The starting design is an antibody Fv that sits across a helix and the following loop of its target, ribosomal protein S19E (S16A) from Rhodanobacteraceae, or possibly one domain of that protein.

Target sequence: MSNLKQYLQYVRNTNGGATKDHFIDDYDPIGETLWKQLKYHLYVSEDTNGRIYLTDAGNSELDMEDV

Starting design: VH: EVQLQQSGADLVKPGASVKLSCTASGFTFTSYIIHWVKQRPEQGLEWIGRIWTEDGDTKYDPKFQGKATITTDTSSNTAYLQLSSLTSEDTAVYYCASLVVSDNTLKDYWGQGTSVTVSS VL: DIQMTQSPASLSASVGETVTITCRASGNIDRHLAWYQQKQGKSPQLLVYSANFLADGVPSRFSGSGSGTQYSLKINSLQPEDFGSYYCQHYGIDGQTFGGGTKLEIK

Co-folded model of the target and the binder:
């Protein structure tokens, strides 16, 4: 699993149970940079309570075979 | 309900500077990215740069390094584009834009554009 | 820096036809590619992101495809309101780059 896929898998596995801050803390000291990359590439979203989810693009990227 | 409202048109002299504004309203999240885009008459779109509103982090296209400065004032939800040492090449419409990802949907928001005319 | 080569620069088509616009990136952009529509006198609007996902409210007659360095926008059953300019755009943490644009004229 690529480094990108592991971060996407984290978001999918939490299934709305984690916030942005949980993600950032779990990947200290680079968590904020990782979050910005996922957000900027449109792979993640957050709801009004700060819970994080994959977008359709994020799910597609995670499910895509490495060829 | 989400809006980006830009400042009005400017007529400026060569060599001067101009500061354009882009005020955000209706956003329901704590941080967003504001992009600035240039469009010369009868030409395509050019990306100038962007700013993260939460921490002020900027990135510029190399062609605009030294020409453009992007800042934000979080108290007024306003981003600014300053253009220095104006020439006729800077005559263009300037847009601010933001892409919002919410509930697996993506929506873009654009300001109405600000026309800058550099007259000799 | 990634350069985007968009073609054709212009095209004319009749209502009901299908058209395809292409973009080639100077290097692999990993499907980080968007398509925008701009009608005369208006701000641009997002059509497609991540190569093939439609933005909110975009009609299903629009579709994007591609990977690596080669990408396409297809418009099926062209409608009068589709007249305007189209731009591809690479986006990423390093910045954004627009293609040169395609002017679509409806006969």
């Amino acid at each position: 699993m690529s480094n990108l896929k592991q971060y996407l898998q984290y978001v999918r596995n939490t299934n709305g149970g984690a916030t942005k801050d949980h993600f950032i803390d779990d990947y200290d000291p680079i968590g904020e940079t990782l979050w910005k990359q996922l957000k900027y590439h449109l792979y993640v979203s957050e709801d009004t309570n700060g819970r994080i989810y994959l977008t359709d693009a994020g799910n597609s990227e995670l499910d895509m075979e490495d060829v | 309900e989400v809006q980006l409202q830009q400042s009005g048109a400017d007529l400026v002299k060569p060599g001067a500077s101009v500061k354009l504004s882009c005020t955000a309203s209706g956003f329901t999240f704590t941080s967003y990215i504001i992009h600035w885009v240039k469009q010369r008459p009868e030409q395509g779109l050019e990306w100038i740069g962007r700013i993260w509103t939460e921490d002020g982090d900027t990135k510029y296209d190399p062609k605009f390094q030294g020409k453009a400065t992007i800042t934000t004032d979080t108290s007024s939800n306003t981003a600014y584009l300053q253009l220095s040492s104006l020439t006729s090449e800077d005559t263009a419409v300037y847009y601010c834009a933001s892409l919002v990802v919410s509930d697996n949907t993506l929506k873009d928001y654009w300001g109405q554009g600000t026309s800058v005319t550099v007259s000799s | 820096d990634i350069q985007m080569t968009q073609s054709p620069a212009s095209l004319s088509a009749s209502v009901g036809e299908t058209v395809t616009i292409t973009c080639r990136a100077s290097g692999n952009i990993d499907r980080h590619l968007a398509w925008y529509q701009q009608k005369q006198g208006k701000s641009p609007q997002l059509l497609v992101y991540s190569a093939n996902f439609l933005a909110d409210g975009v009609p299903s007659r629009f579709s994007g495809s591609g990977s690596g360095t080669q990408y396409s926008l297809k418009i099926n059953s062209l409608q009068p309101e589709d007249f305007g300019s189209y731009y591809c755009q690479h986006y990423g943490i390093d910045g954004q780059t627009f293609g040169g644009g395609t002017k679509l004229e409806i006969k």

HC and LC denote the binder's heavy and light chains, and residues are numbered sequentially along each chain. All structures and binding effects described here are computed predictions, not experimental results.

The two chains meet over target Y40, H41 and L42. HC I33 and H35 lie against Y40, LC H32 against H41, and LC Y91 against both H41 and L42. On one side, HC E54 and D55 form salt bridges with target K20 and K36. On the other, LC Y49 and F53 cover the helix around target A57. Each variant is built on the template, meaning the best design so far, and compared with it.

## LC F53Y

Adding a hydroxyl in CDR-L2 with LC F53Y is expected to hurt. The phenylalanine rests against target D56, A57 and S60, but the tyrosine variant cannot be placed reliably on the target. The hydroxyl may be hard to accommodate against this helix, though there are no trustworthy new contacts to confirm that.

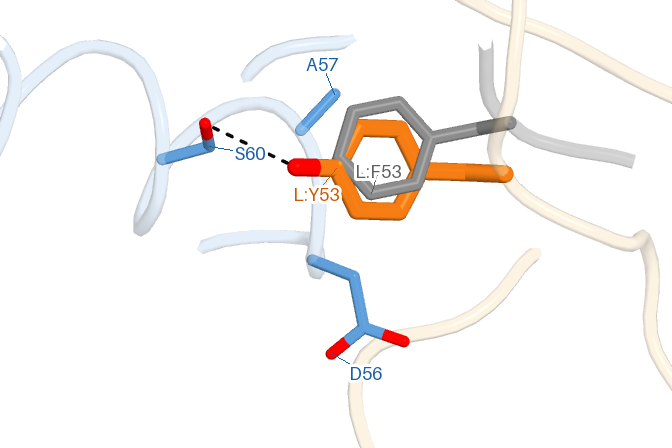
LC F53Y near target D56, A57 and S60, with the old side chain in gray, the new one in orange and target residues in blue. These views use one predicted model apiece and draw its polar contacts as dashes; the description keeps to bonds found in a majority of the models.

## HC S102I and T105R

Together, HC S102I and T105R are expected to help, and this variant becomes the template. Neither CDR-H3 position holds a lasting contact with the target before or after, so contacts do not explain the gain. An effect on the loop's shape is possible, and neither mutation can be credited alone.

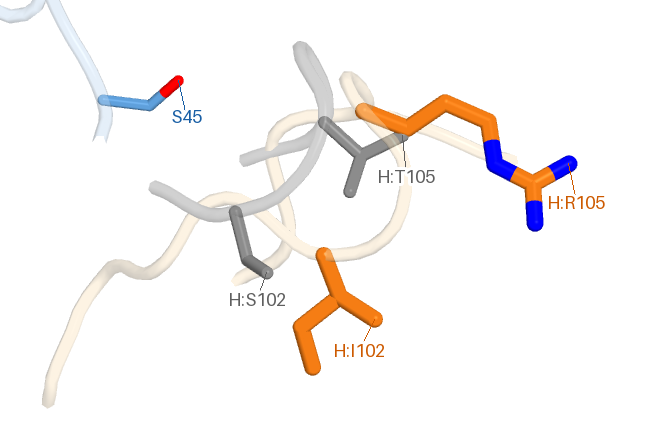
HC S102I and T105R, shown with target S45.

## HC I33R and D57I

The pair HC I33R and D57I is expected to hurt badly. In the template, I33 in CDR-H1 lies against target Y40, and D57 in CDR-H2 forms a salt bridge with target K36. The variant's binding position is uncertain. It puts a long, charged side chain at a hydrophobic contact and removes an acid beside a lysine, and either could be responsible.

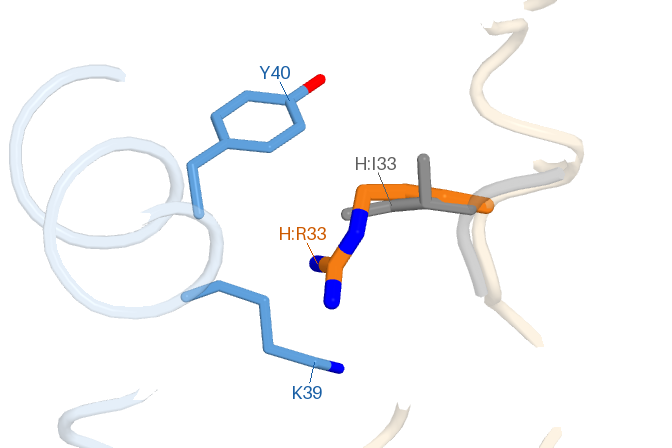
HC I33R laid onto the earlier design's pose, with target K39 and Y40.

## LC S50N

LC S50N, in CDR-L2, is expected to hurt. The serine only grazes target H41 and A57, whereas asparagine hydrogen-bonds to the H41 backbone and presses against A57. Meanwhile, target Y40 loses its contacts with HC R50 and W52 and gains hydrogen bonds with LC Q96 and the LC G92 backbone. That rearrangement may cost more than the new local contacts return.

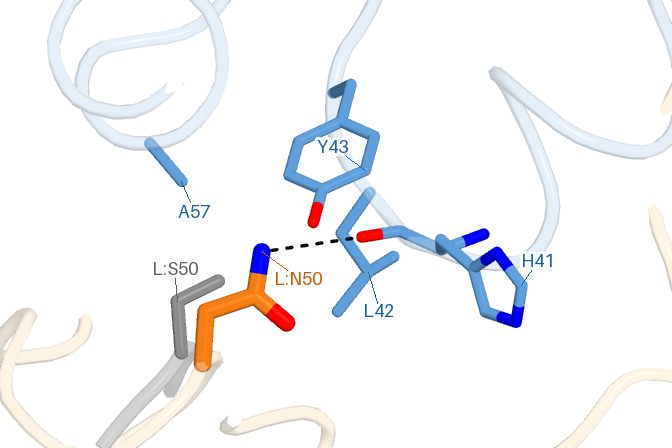
LC S50N beside target H41, L42, Y43 and A57.

## LC Y91T

Shortening a CDR-L3 side chain with LC Y91T is expected to hurt severely. The tyrosine spans target H41 and L42 at the center of the interface, and with threonine no dependable binding position emerges. A small, branched side chain probably cannot cover the same surface as the ring.

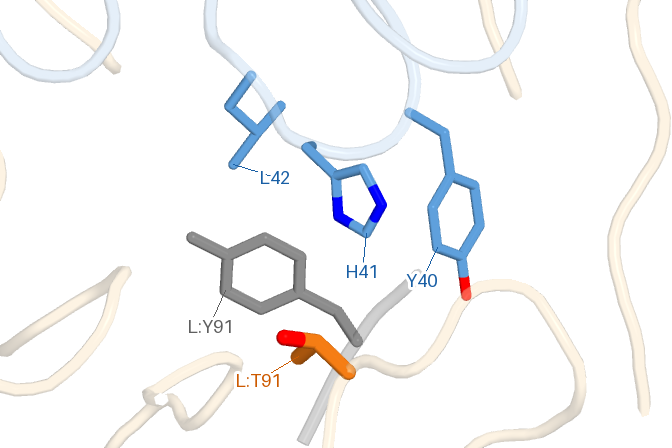
LC Y91T with target Y40, H41 and L42.

## LC I93V

Little change is expected from LC I93V, so the template stays. Isoleucine at this CDR-L3 position touches target Q37 and Y40. Valine, one carbon smaller, keeps only Q37, while HC V101 picks up target T55 elsewhere. The extra reach toward Y40 appears dispensable.

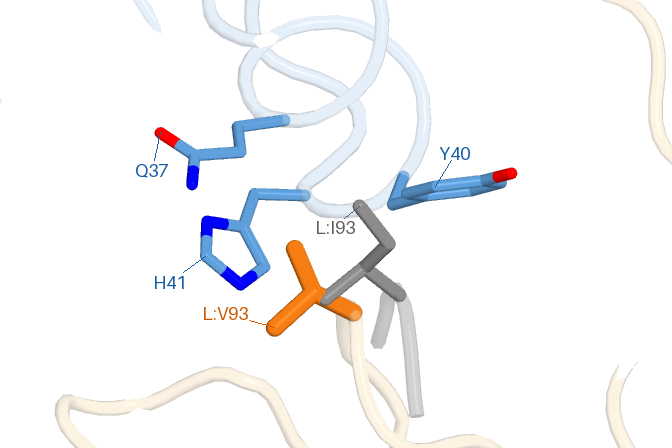
LC I93V next to target Q37, Y40 and H41.

## HC R50V

HC R50V, in CDR-H2, is expected to be roughly neutral and is not kept. The arginine lies against target Y40 and hydrogen-bonds to it, while valine makes no persistent target contact. HC I33 also loses Y40, and HC W52 loses target K39. New hydrogen bonds may compensate: LC Q96 and the LC G92 backbone engage Y40, and the HC S31 backbone engages K39.

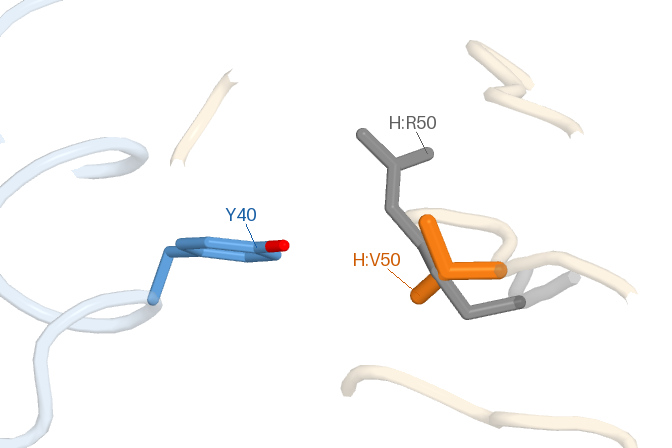
HC R50V and target Y40.

## LC Y49G and Y91P

Combining LC Y49G with Y91P is expected to hurt a great deal. Framework residue Y49 covers target L42 and A57, and Y91 covers target H41 and L42, so the variant strips two rings from around the same leucine. Its placement on the target is unreliable. Glycine and proline could also disturb the backbone, and the two mutations' effects cannot be separated.

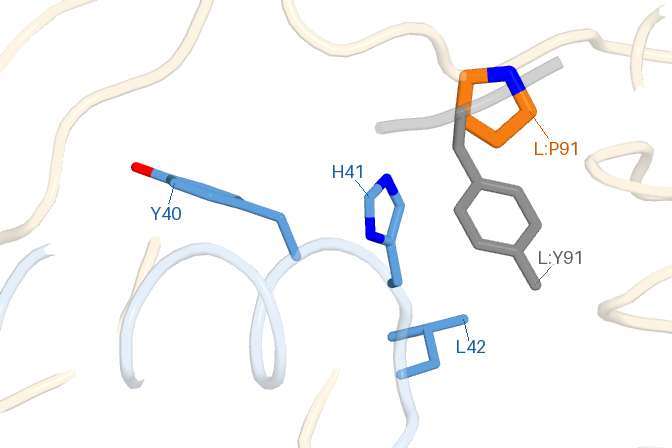
LC Y91P laid onto the earlier design's pose, with target Y40, H41 and L42.

## HC F29Y

With HC F29Y, predicted binding is essentially unchanged, and the template stands. The CDR-H1 phenylalanine just brushes target T48, and tyrosine settles against target E46 and D47. Added contact at this polar edge of the site seems to be worth little.

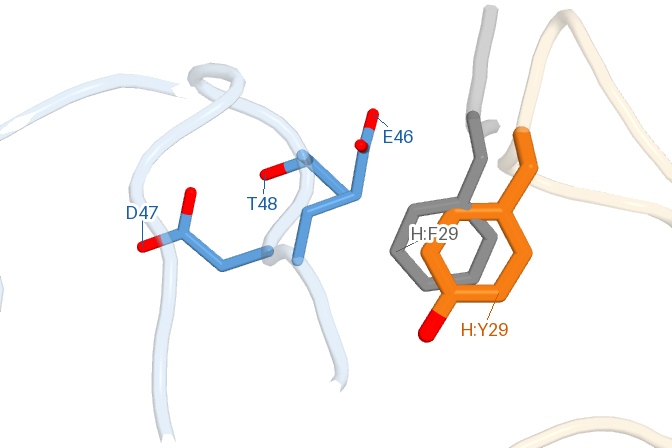
HC F29Y near target E46, D47 and T48.

## HC L99N

HC L99N is expected to make no real difference and is not carried forward. The CDR-H3 leucine sits against target L42, which asparagine hardly reaches. This hydrophobic contact may be expendable because LC Y49 and Y91 also cover L42.

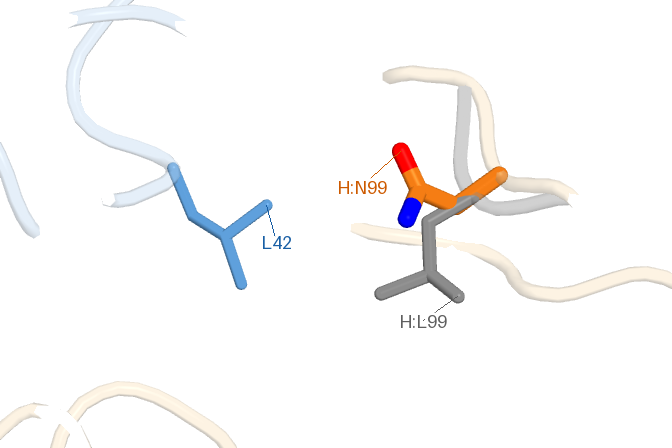
HC L99N beside target L42.

## LC Y91E

Placing an acid in CDR-L3 with LC Y91E is expected to hurt heavily. The tyrosine's contacts with target H41 and L42 give way to an uncertain binding position. Glutamate is longer than threonine but likewise lacks a broad, flat face, and its charge is a poor match for leucine. Both results suggest that the ring matters.

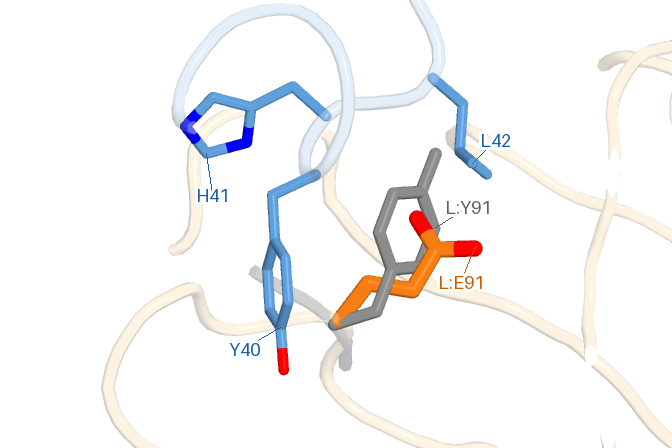
LC Y91E with target Y40, H41 and L42.

## LC Y49M

The framework mutation LC Y49M is expected to hurt. Tyrosine lies across target L42 and A57, whereas the methionine variant has no well-defined position on the target. Hydrophobicity alone seems insufficient here, perhaps because a flexible chain cannot stand in for a rigid ring.

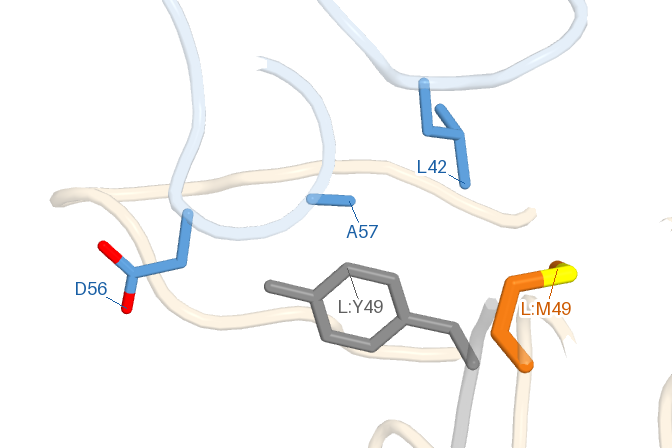
LC Y49M near target L42, D56 and A57.

## LC H32I

LC H32I, in CDR-L1, is expected to help, and it joins HC S102I and T105R in the template. Histidine touches target H41 and Y43 and hydrogen-bonds to Y43, while isoleucine keeps only the H41 contact. Elsewhere, HC H35 meets target Y40, HC V101 meets target T55, and the LC I93 backbone hydrogen-bonds to H41, though HC R50 loses its hydrogen bond to Y40. A nonpolar side chain may let the central interface seat better, outweighing the lost hydrogen bonds.

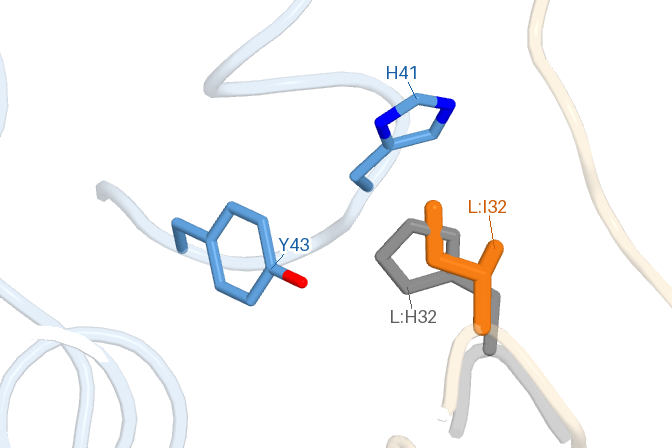
LC H32I beside target H41 and Y43.

## LC R31K

LC R31K preserves a positive charge in CDR-L1 and is expected to hurt sharply. Arginine forms a salt bridge with target E61 and lies along target M64. Lysine loses the bridge and only skims M64, and a new contact between HC F29 and target D47 does not make up for it. Arginine's longer reach and flat guanidinium group probably let it serve both partners at once.

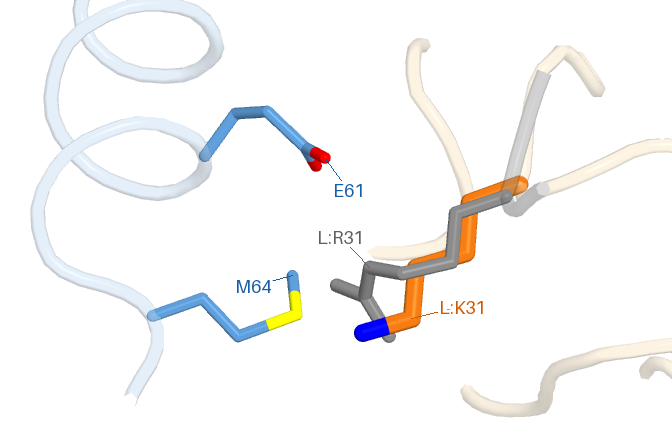
LC R31K with target E61 and M64.

## HC E54W

Swapping an acid for a large ring in CDR-H2, HC E54W is expected to hurt greatly. The glutamate's salt bridge with target K20 disappears. Tryptophan instead hydrogen-bonds to target E32 and leans on target K36, and HC L99 gains contact with target L42. The charge pairing with K20 appears more valuable than these replacements.

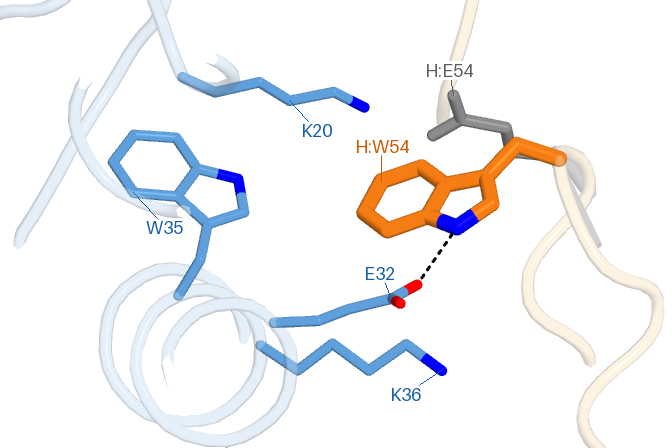
HC E54W among target K20, E32, W35 and K36.

## HC V101F

HC V101F, in CDR-H3, is expected to help substantially and enters the template. Valine touches target S45 and T55, and phenylalanine keeps both while extending to target L42. The larger ring likely fills space between the strand and its neighboring loops, adding hydrophobic cover to the central leucine without giving anything up.

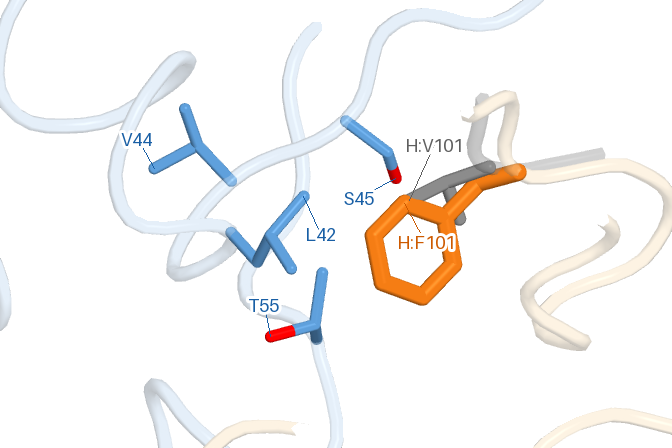
HC V101F with target L42, V44, S45 and T55.

## HC D55Y and L106N

HC D55Y and L106N together are expected to hurt considerably. In CDR-H2, D55 sits close to the like-charged target E32 but forms a salt bridge with target K36. Tyrosine touches both residues, removing the repulsion and the bridge alike. In CDR-H3, L106 lies against target L42, whereas asparagine makes only a glancing contact with target D56.

The wider interface shifts too. HC V100 reaches target K39 and HC D103 reaches target E46 and T48, but HC F101 loses target S45, and LC R31 loses both target E61 and M64. Either mutation, or the two in combination, could drive the predicted loss.

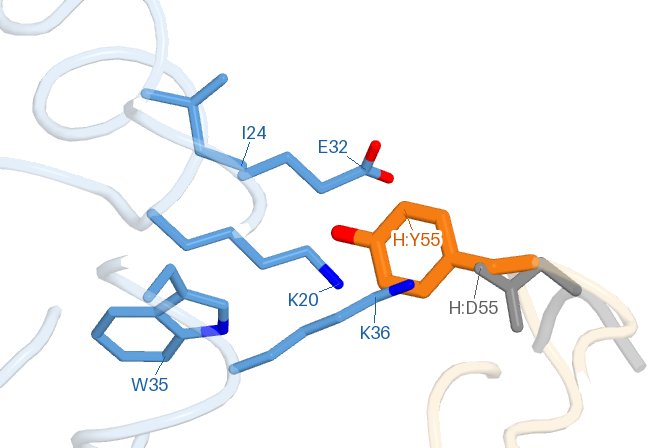
HC D55Y among target K20, I24, E32, W35 and K36.

## The resulting design

The best design carries HC V101F, S102I and T105R plus LC H32I. It is predicted to bind far better than the starting design, and its interface is modelled with confidence.

Final design: VH: EVQLQQSGADLVKPGASVKLSCTASGFTFTSYIIHWVKQRPEQGLEWIGRIWTEDGDTKYDPKFQGKATITTDTSSNTAYLQLSSLTSEDTAVYYCASLVFIDNRLKDYWGQGTSVTVSS VL: DIQMTQSPASLSASVGETVTITCRASGNIDRILAWYQQKQGKSPQLLVYSANFLADGVPSRFSGSGSGTQYSLKINSLQPEDFGSYYCQHYGIDGQTFGGGTKLEIK

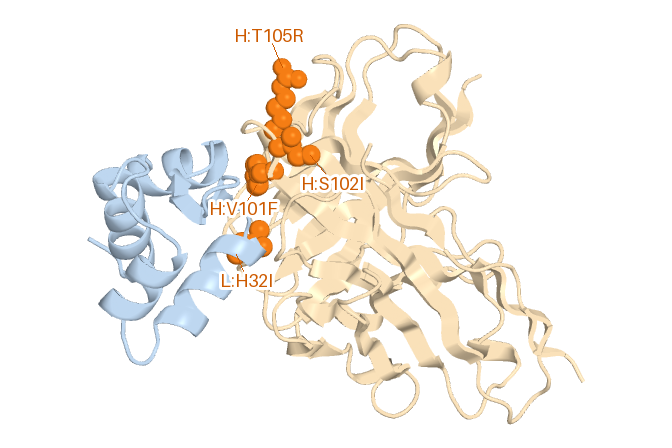
The whole final complex, with the target in pale blue, the binder in pale orange and side chains that differ from the start as orange spheres.

## What this target wants

The predictions favor aromatic and hydrophobic cover over target Y40, H41 and L42. That means tyrosines at LC 49 and 91, phenylalanine at HC 101 and isoleucine at LC 32, with phenylalanine at LC 53 against the adjacent helix. HC I33, H35 and W52 and LC Q96 help enclose Y40 in the final model. HC I102 and R105 are favored as a pair, for reasons the contacts leave open.

At the flanks, the predictions favor specific charge partners: glutamate at HC 54 for target K20, and arginine at LC 31 for target E61 and M64. The aspartates facing target K36, HC D55 and D57, are reasonable to keep, as is HC L106, although each was changed only alongside another mutation. HC 29, 50 and 99 and LC 93 each tolerate the one substitution tried.

The changes to avoid are removing the LC tyrosine rings, enlarging LC S50 to asparagine, and trading the K20 salt bridge for bulk. Even conservative swaps need care, since both LC F53Y and LC R31K are expected to hurt.